Student: The surface this nanobody covers, on a DUF960 domain-containing protein from Clostridium, spans a helix, nearby strands and a loop, mixing acidic and hydrophobic side chains.

The target is: MVSRQVNEIVPVEIQILMWNMIDELKLKIELDYLQIFRLKKKEDKVIIEHEQEVPPYKEQYELHEDNISIEHDIKIYVIDSIDYSTMILSSEY

The starting nanobody is: QLQLVESGGGLVQAGGSMRLSCAASRNVDIYWQGWHRQAPGKQRELVAKINELISSYADSVKGRFTISRDNTKNTVYLQMNSLKVEDTAVYYCAAKLPYGLIDYWGQGTQVTVSS

In silico complex, binder last:
């Protein structure tokens, strides 16, 4: 599930990337219930940072598509509930 | 079968630049393409990877190396600038299929950085 606020400010391509990054991490290590994404605007690039606390994992990606941008930095949580996962802004937690 | 052919390796002075190329034999459903390297006595390590939208770099090469893709030529490039002696290694092109089932590897190209 994706919150209304995430749908309004996070491009759908980045939403799909974040879900895919979680699926890839699941193949490598045990997932934490909380996945943290930081979308950062640096100069003319978008940086996507994916992190979890336990076990520790942090990875940084550069978006190379110029047509996909963000207006400002965005912190996103993906929270695993028993029945489903929910993607929200950190301010919505 | 997918084949990956590297080119561009060789000898270069520290501080110099070099560009590696990796041509894929066919346009199959590849999820990630990238470069790994292996220095003598060390384990093979990821240097850079790229997919349709994003790229990622090892900390040791950020700001110096750039991975790029030319879909019209089925070719991935690694531009290596400000080379250091520590960058000396055999560089391998790699392609990963969806869901991590099968990896394809090139035969490797030697990069030697002299001081």

How should I read the effects of its mutations?

Tutor: Every structure and outcome here is computed, and none is measured. Numbering runs sequentially along each chain, with no antibody scheme. Each step mutates the best design so far and is compared with it.

Student: In CDR1, the binder's W32 hydrogen-bonds to target E24 and rests against E24 and Y61. W32K: good idea or bad idea for binding?

Tutor: Bad idea; predicted binding drops sharply, and no reliable pose emerges. Lysine could pair with glutamate, but that apparently cannot replace the broad indole ring.

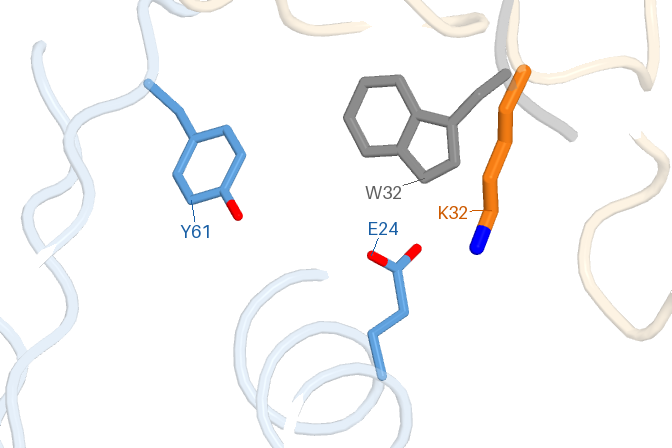
W32K laid onto the earlier pose, with the old side chain gray, the new one orange, and target E24 and Y61 blue. Dashes in these pictures mark polar contacts in a single prediction; the description keeps to bonds found in a majority of the models.

Student: Is W32R, at that same contact with target E24 and Y61, likely to make the binder stickier?

Tutor: No, it is predicted to be far less sticky, and its placement is uncertain. Arginine has a flat, hydrogen-bonding tip, but probably lacks the nonpolar surface needed here.

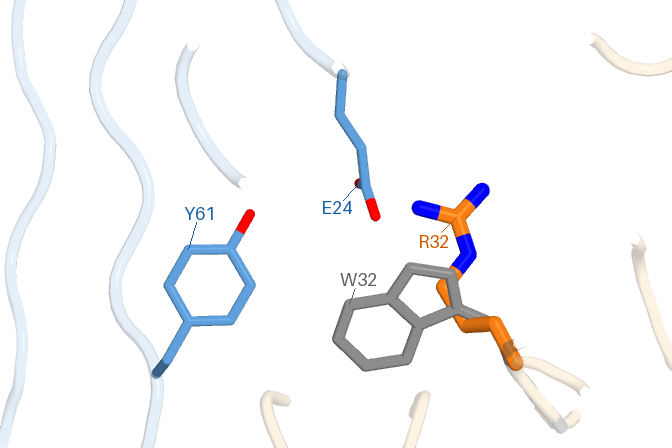
W32R laid onto the earlier pose, beside target E24 and Y61.

Student: In CDR2, S55 forms a backbone-to-backbone hydrogen bond with target E62. Would S55T give a stronger or weaker binder?

Tutor: Much weaker in the prediction, with no dependable pose. Threonine branches close to the backbone and might disturb that pairing, though the contacts don't establish a cause.

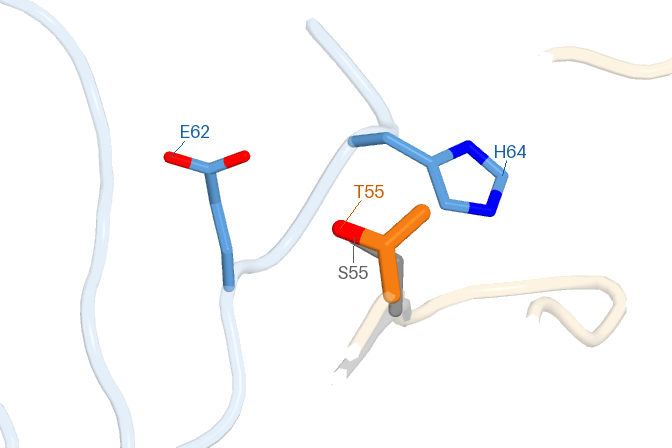
S55T with target E62 and H64.

Student: And S55N, at the same backbone link to target E62: good idea or bad?

Tutor: Bad idea; modelled binding drops, though less severely than with threonine. The pose is unresolved, and since asparagine lacks threonine's branch point, that feature cannot explain both losses.

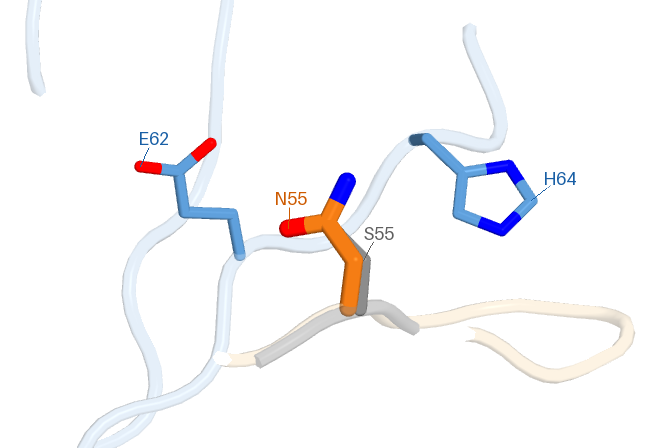
S55N with target E62 and H64.

Student: The binder's I50 leans on target H64, while Y99 in CDR3 has no steady partner. Is I50L+Y99L likely to be stickier?

Tutor: No, the prediction is less sticky, without a trustworthy pose. Leucine's different shape may fit the histidine poorly, but either mutation could be responsible.

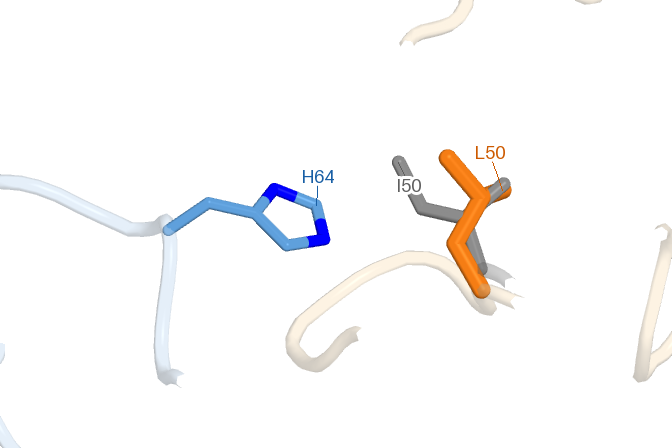
I50L with target H64.

Student: The binder's Y57 lies against target E62. Would you call Y57N stronger or weaker?

Tutor: Far weaker, as computed, and it cannot be placed reliably. Asparagine probably cannot supply the surface that the ring offers in this design.

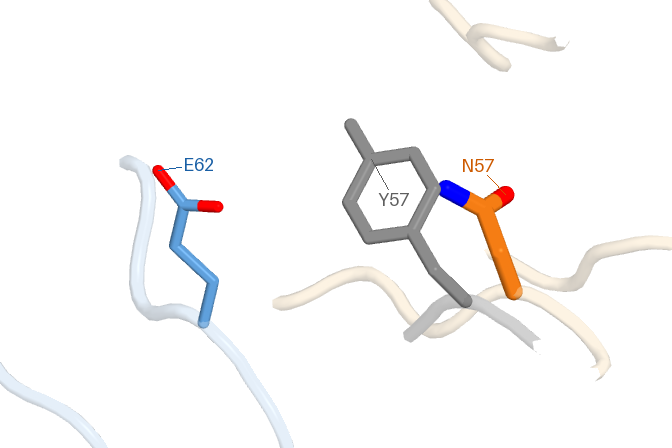
Y57N with target E62.

Student: The binder's K49 sits near another positive charge, target K28. K49W: good idea or bad?

Tutor: Bad idea; expected binding falls steeply, leaving no clear pose. Removing a repulsion can help, but here the lysine may have a role that tryptophan cannot fill.

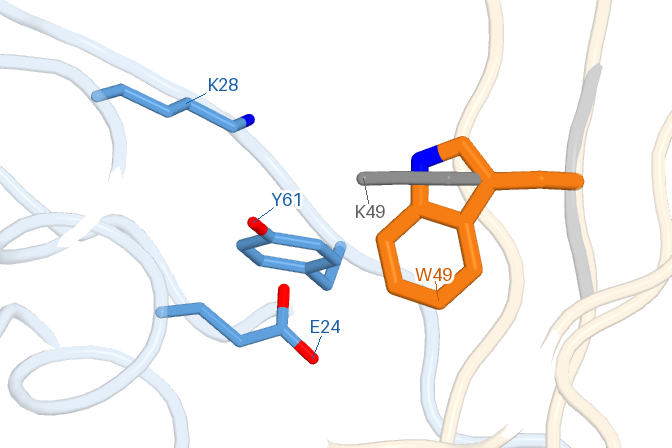
K49W laid onto the earlier pose, near target E24, K28 and Y61.

Student: The binder's L53 touches target L17 and E65 and pairs backbones with H64, as binder S55 does with target E62. Is L53Y+S55T likely to be stickier?

Tutor: No, far less sticky by prediction, with its position unsettled. S55T is already very costly alone, so this says little about the tyrosine.

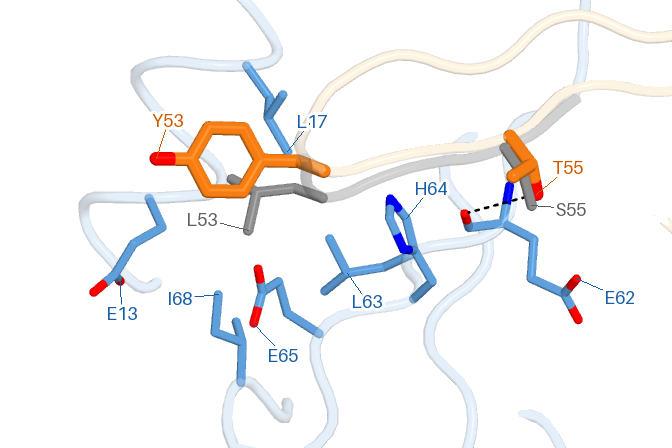
L53Y+S55T with target residues including L17, E62, H64 and E65.

Student: Back to the binder's W32, against target E24 and Y61. Would W32Y be stronger or weaker?

Tutor: Much weaker in the model, with no convincing pose. Even an aromatic hydrogen-bond donor falls short, suggesting that tryptophan's particular size and geometry matter.

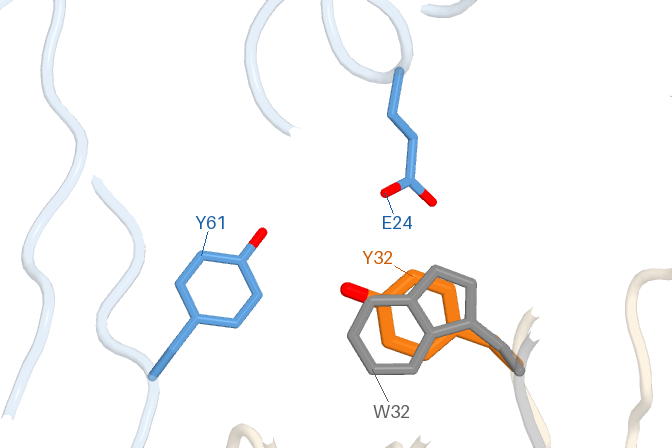
W32Y with target E24 and Y61.

Student: K49V also replaces the binder's lysine near target K28. Good idea or bad?

Tutor: Bad idea; predicted binding drops heavily, and placement is uncertain. Both large and small uncharged replacements lose, so bulk alone is an unlikely cause. The contacts don't explain the preference for lysine.

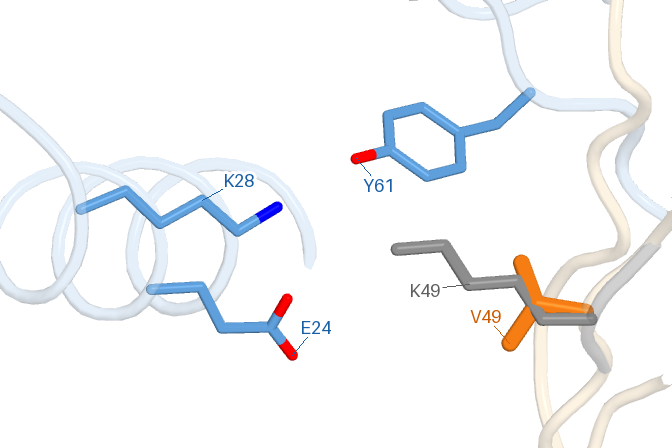
K49V laid onto the earlier pose, near target E24, K28 and Y61.

Student: We still have the starting design, where S56 hydrogen-bonds to target E59 and the Q60 backbone and touches Y61. Is S56K likely to be stickier?

Tutor: Yes, it is predicted to be stickier and becomes the best design so far. K56 forms a salt bridge with target E59 while keeping the Q60 and Y61 contacts, so charge pairing is the likely benefit. Elsewhere, binder L53 now reaches target E13, binder Y31 stops packing against target E24, and the binder's framework K62 loses its hydrogen bond to target Q60.

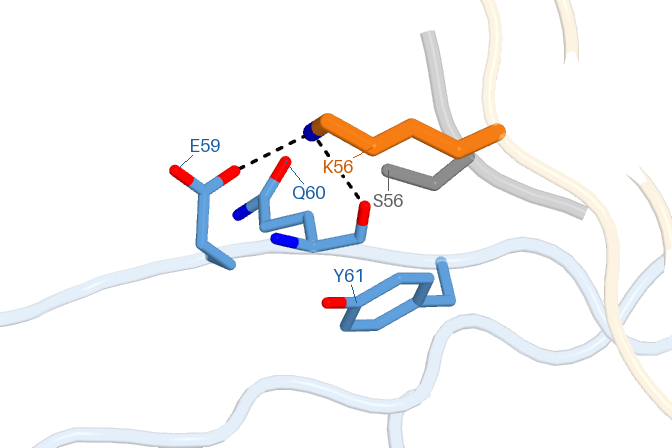
S56K with target E59, Q60 and Y61.

Student: With K56 carried forward, the binder's E52 only grazes target H64, and its S55 pairs with the backbone of target E62. Is E52M+S55M stronger or weaker?

Tutor: Far weaker by prediction, with no dependable pose. Both swaps trade a polar side chain for a greasy, flexible one, but their effects cannot be separated.

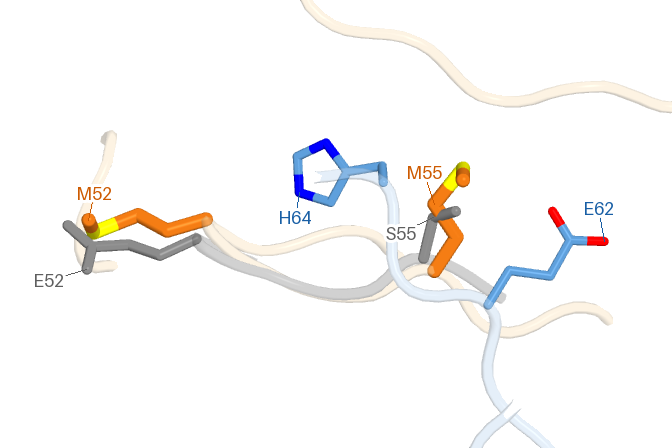
E52M+S55M with target E62 and H64.

Student: S55Q alone, at that backbone pairing with target E62: good idea or bad?

Tutor: Bad idea; computed binding falls sharply, and the pose is unresolved. Glutamine could in principle make the same backbone bond, so that contact doesn't explain the loss.

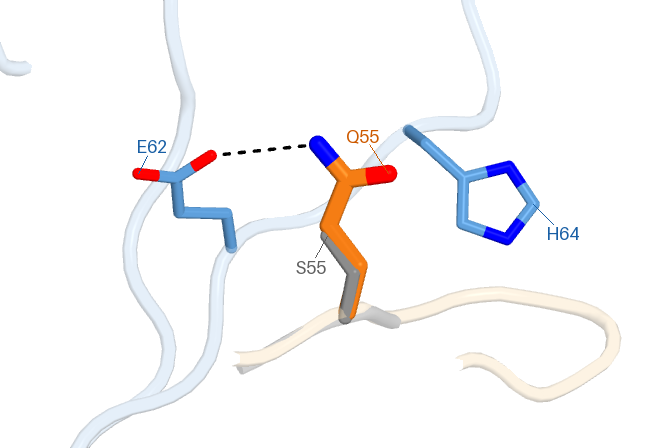
S55Q with target E62 and H64.

Student: The binder's N51 hydrogen-bonds through its backbone to target H64. Is N51R likely to be stickier?

Tutor: No, it is expected to be much less sticky, with no reliable placement. Asparagine often supports tight turns and may help shape CDR2. Adding positive charge near an acidic surface is apparently not enough.

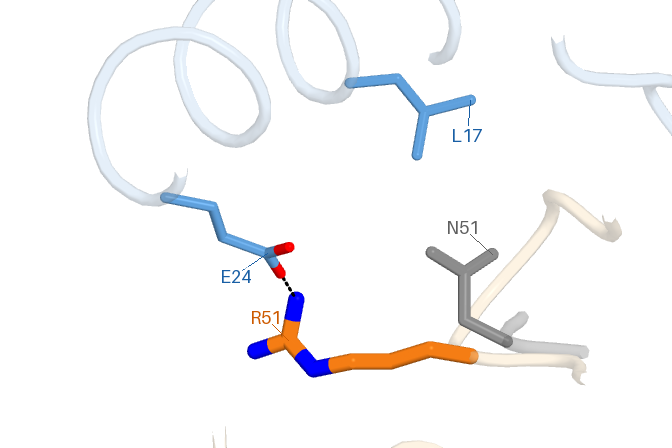
N51R with target L17 and E24.

Student: The binder's L53 now touches target E13 as well as L17 and E65, and the backbone bonds from L53 and S55 to target H64 and E62 remain. With K56 present, is L53Y+S55T stronger or weaker?

Tutor: Again far weaker in the prediction, without a clear pose. The neighboring salt bridge does not seem to compensate.

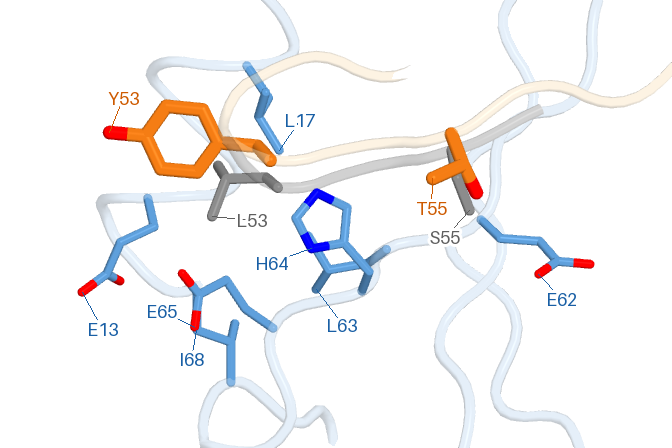
L53Y+S55T with target residues including E13, L17, E62 and H64.

Student: What about L53Y alone, replacing the leucine against target E13, L17 and E65: good idea or bad?

Tutor: Bad idea; modelled binding drops steeply, with no trustworthy pose. This isolates the tyrosine as costly in itself. Its long, rigid ring may fit poorly between the target's helix and loop, straining the backbone bond to H64.

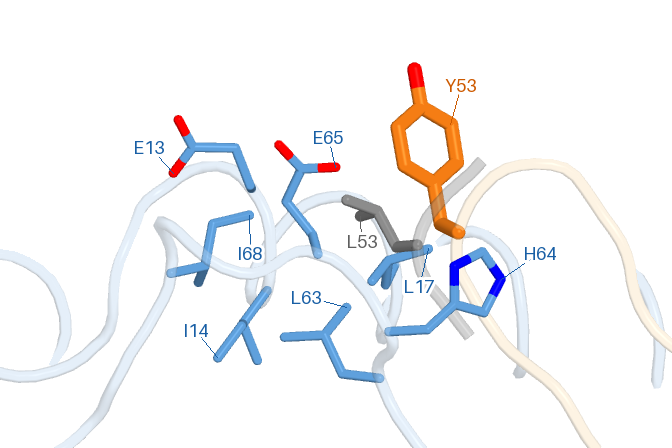
L53Y with target residues including E13, L17, H64 and E65.

Student: The binder's K56 bridges to target E59 and contacts Q60 and Y61, while L101 in CDR3 just brushes target L27. Is K56S+L101F likely to be stickier?

Tutor: No, less sticky as predicted, so K56 and L101 stay. Serine keeps the target Q60 and Y61 contacts but offers E59 only a hydrogen bond, and F101 finds no steady partner. Binder Y31 and K62 gain hydrogen bonds to target E24 and Q60 respectively, while binder L53 loses target E13. The missing salt bridge is a plausible cause, given the S56K step, though L101F may contribute.

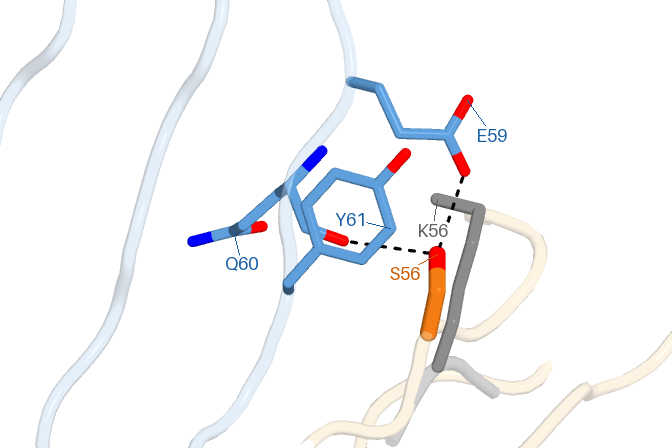
K56S with target E59, Q60 and Y61.

Student: The binder's E52 makes only glancing contact with target H64. Would E52Y be stronger or weaker?

Tutor: Stronger, by prediction, and it is carried forward with K56. Y52 settles against target L17. Binder L53 gains target I14 and L63, binder I54 loses L63, and binder Y31 packs against target E24 again. The ring probably helps by covering hydrophobic helix surface, and removing a negative charge near an acidic target may help too.

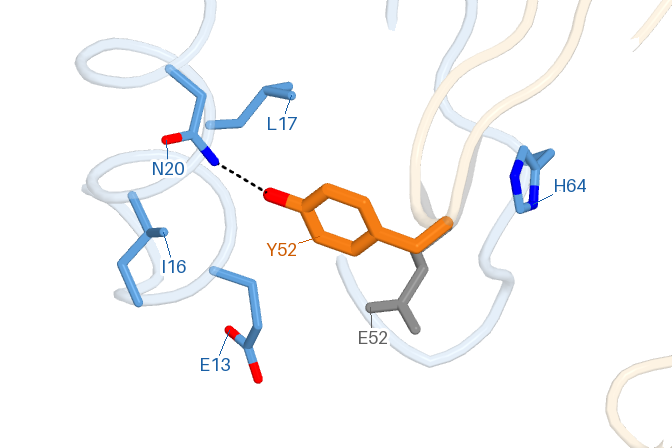
E52Y with target E13, I16, L17, N20 and H64.

Student: The binder's Y31 now rests on target E24, and its S55 still pairs backbones with target E62. Y31W+S55R: good idea or bad?

Tutor: Good idea; predicted affinity rises, and both mutations are kept. W31 spreads across target L17, N20 and E24 and hydrogen-bonds to E24. R55 retains the backbone bond, lies along target E62 and H64, and forms a salt bridge with E62, despite approaching the target's positive K45. Meanwhile, binder W32 and Y57 stop packing against target E24 and E62 respectively.

Broader helix coverage and the added charge pair are both plausible reasons, but neither mutation is tested alone. Position 55 can evidently hold a large side chain in this setting, so its earlier losses are unlikely to reflect size alone.

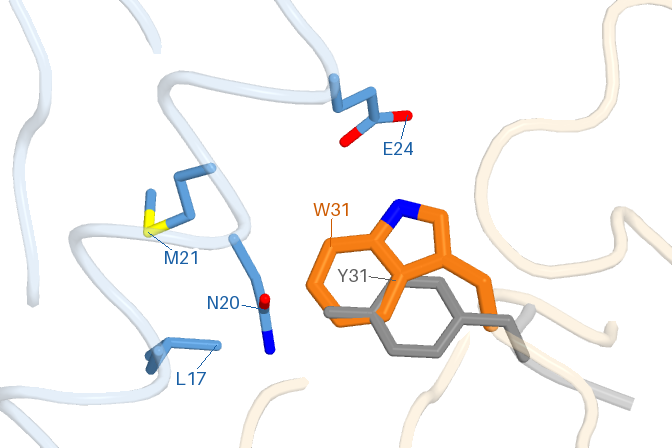
Y31W with target L17, N20, M21 and E24.

Student: Which design comes out best overall?

Tutor: The one carrying Y31W+E52Y+S55R+S56K. It is predicted to bind far better than the start, with moderate confidence in the modelled interface. In that model, binder Y52 also hydrogen-bonds to target N20, and binder Y99 touches and hydrogen-bonds to target D23.

Its sequence is: QLQLVESGGGLVQAGGSMRLSCAASRNVDIWWQGWHRQAPGKQRELVAKINYLIRKYADSVKGRFTISRDNTKNTVYLQMNSLKVEDTAVYYCAAKLPYGLIDYWGQGTQVTVSS

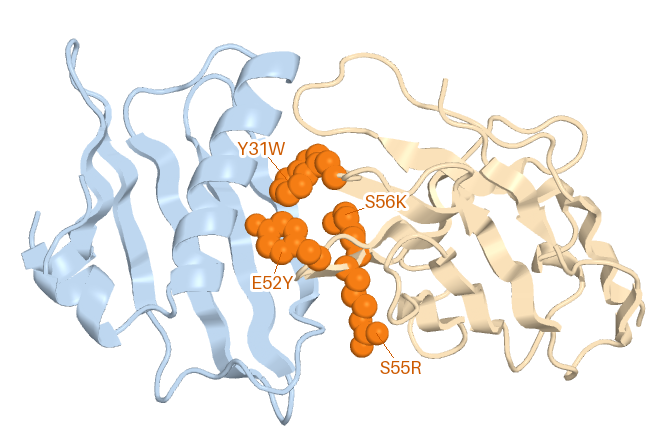
The whole final complex, with the target pale blue, the binder pale orange, and side chains that differ from the start as orange spheres.

Student: So what does this target want from a binder?

Tutor: The predictions favor an interface carried mainly by CDR2, with support from CDR1. Binder positions 53 and 55 pair backbones with target H64 and E62, while the aliphatic I50, L53 and I54 cover the surface around target L17, Y61 and H64. Facing the helix, they favor aromatics that can also hydrogen-bond: tryptophan at 32, tyrosine at 52 and tryptophan at 31. Along the acidic strand, they favor long positive side chains: lysine at 56 for target E59 and arginine at 55 for target E62. The support for W31 and R55 applies to them as a pair.

They disfavor lysine, arginine or tyrosine at binder position 32, tyrosine at 53, and threonine, asparagine or glutamine at 55, as well as the combinations I50L+Y99L and E52M+S55M. They also favor keeping the binder's K49, N51 and Y57, whose contacts look modest or even unfavorable, yet whose tested replacements all cost a great deal of predicted binding.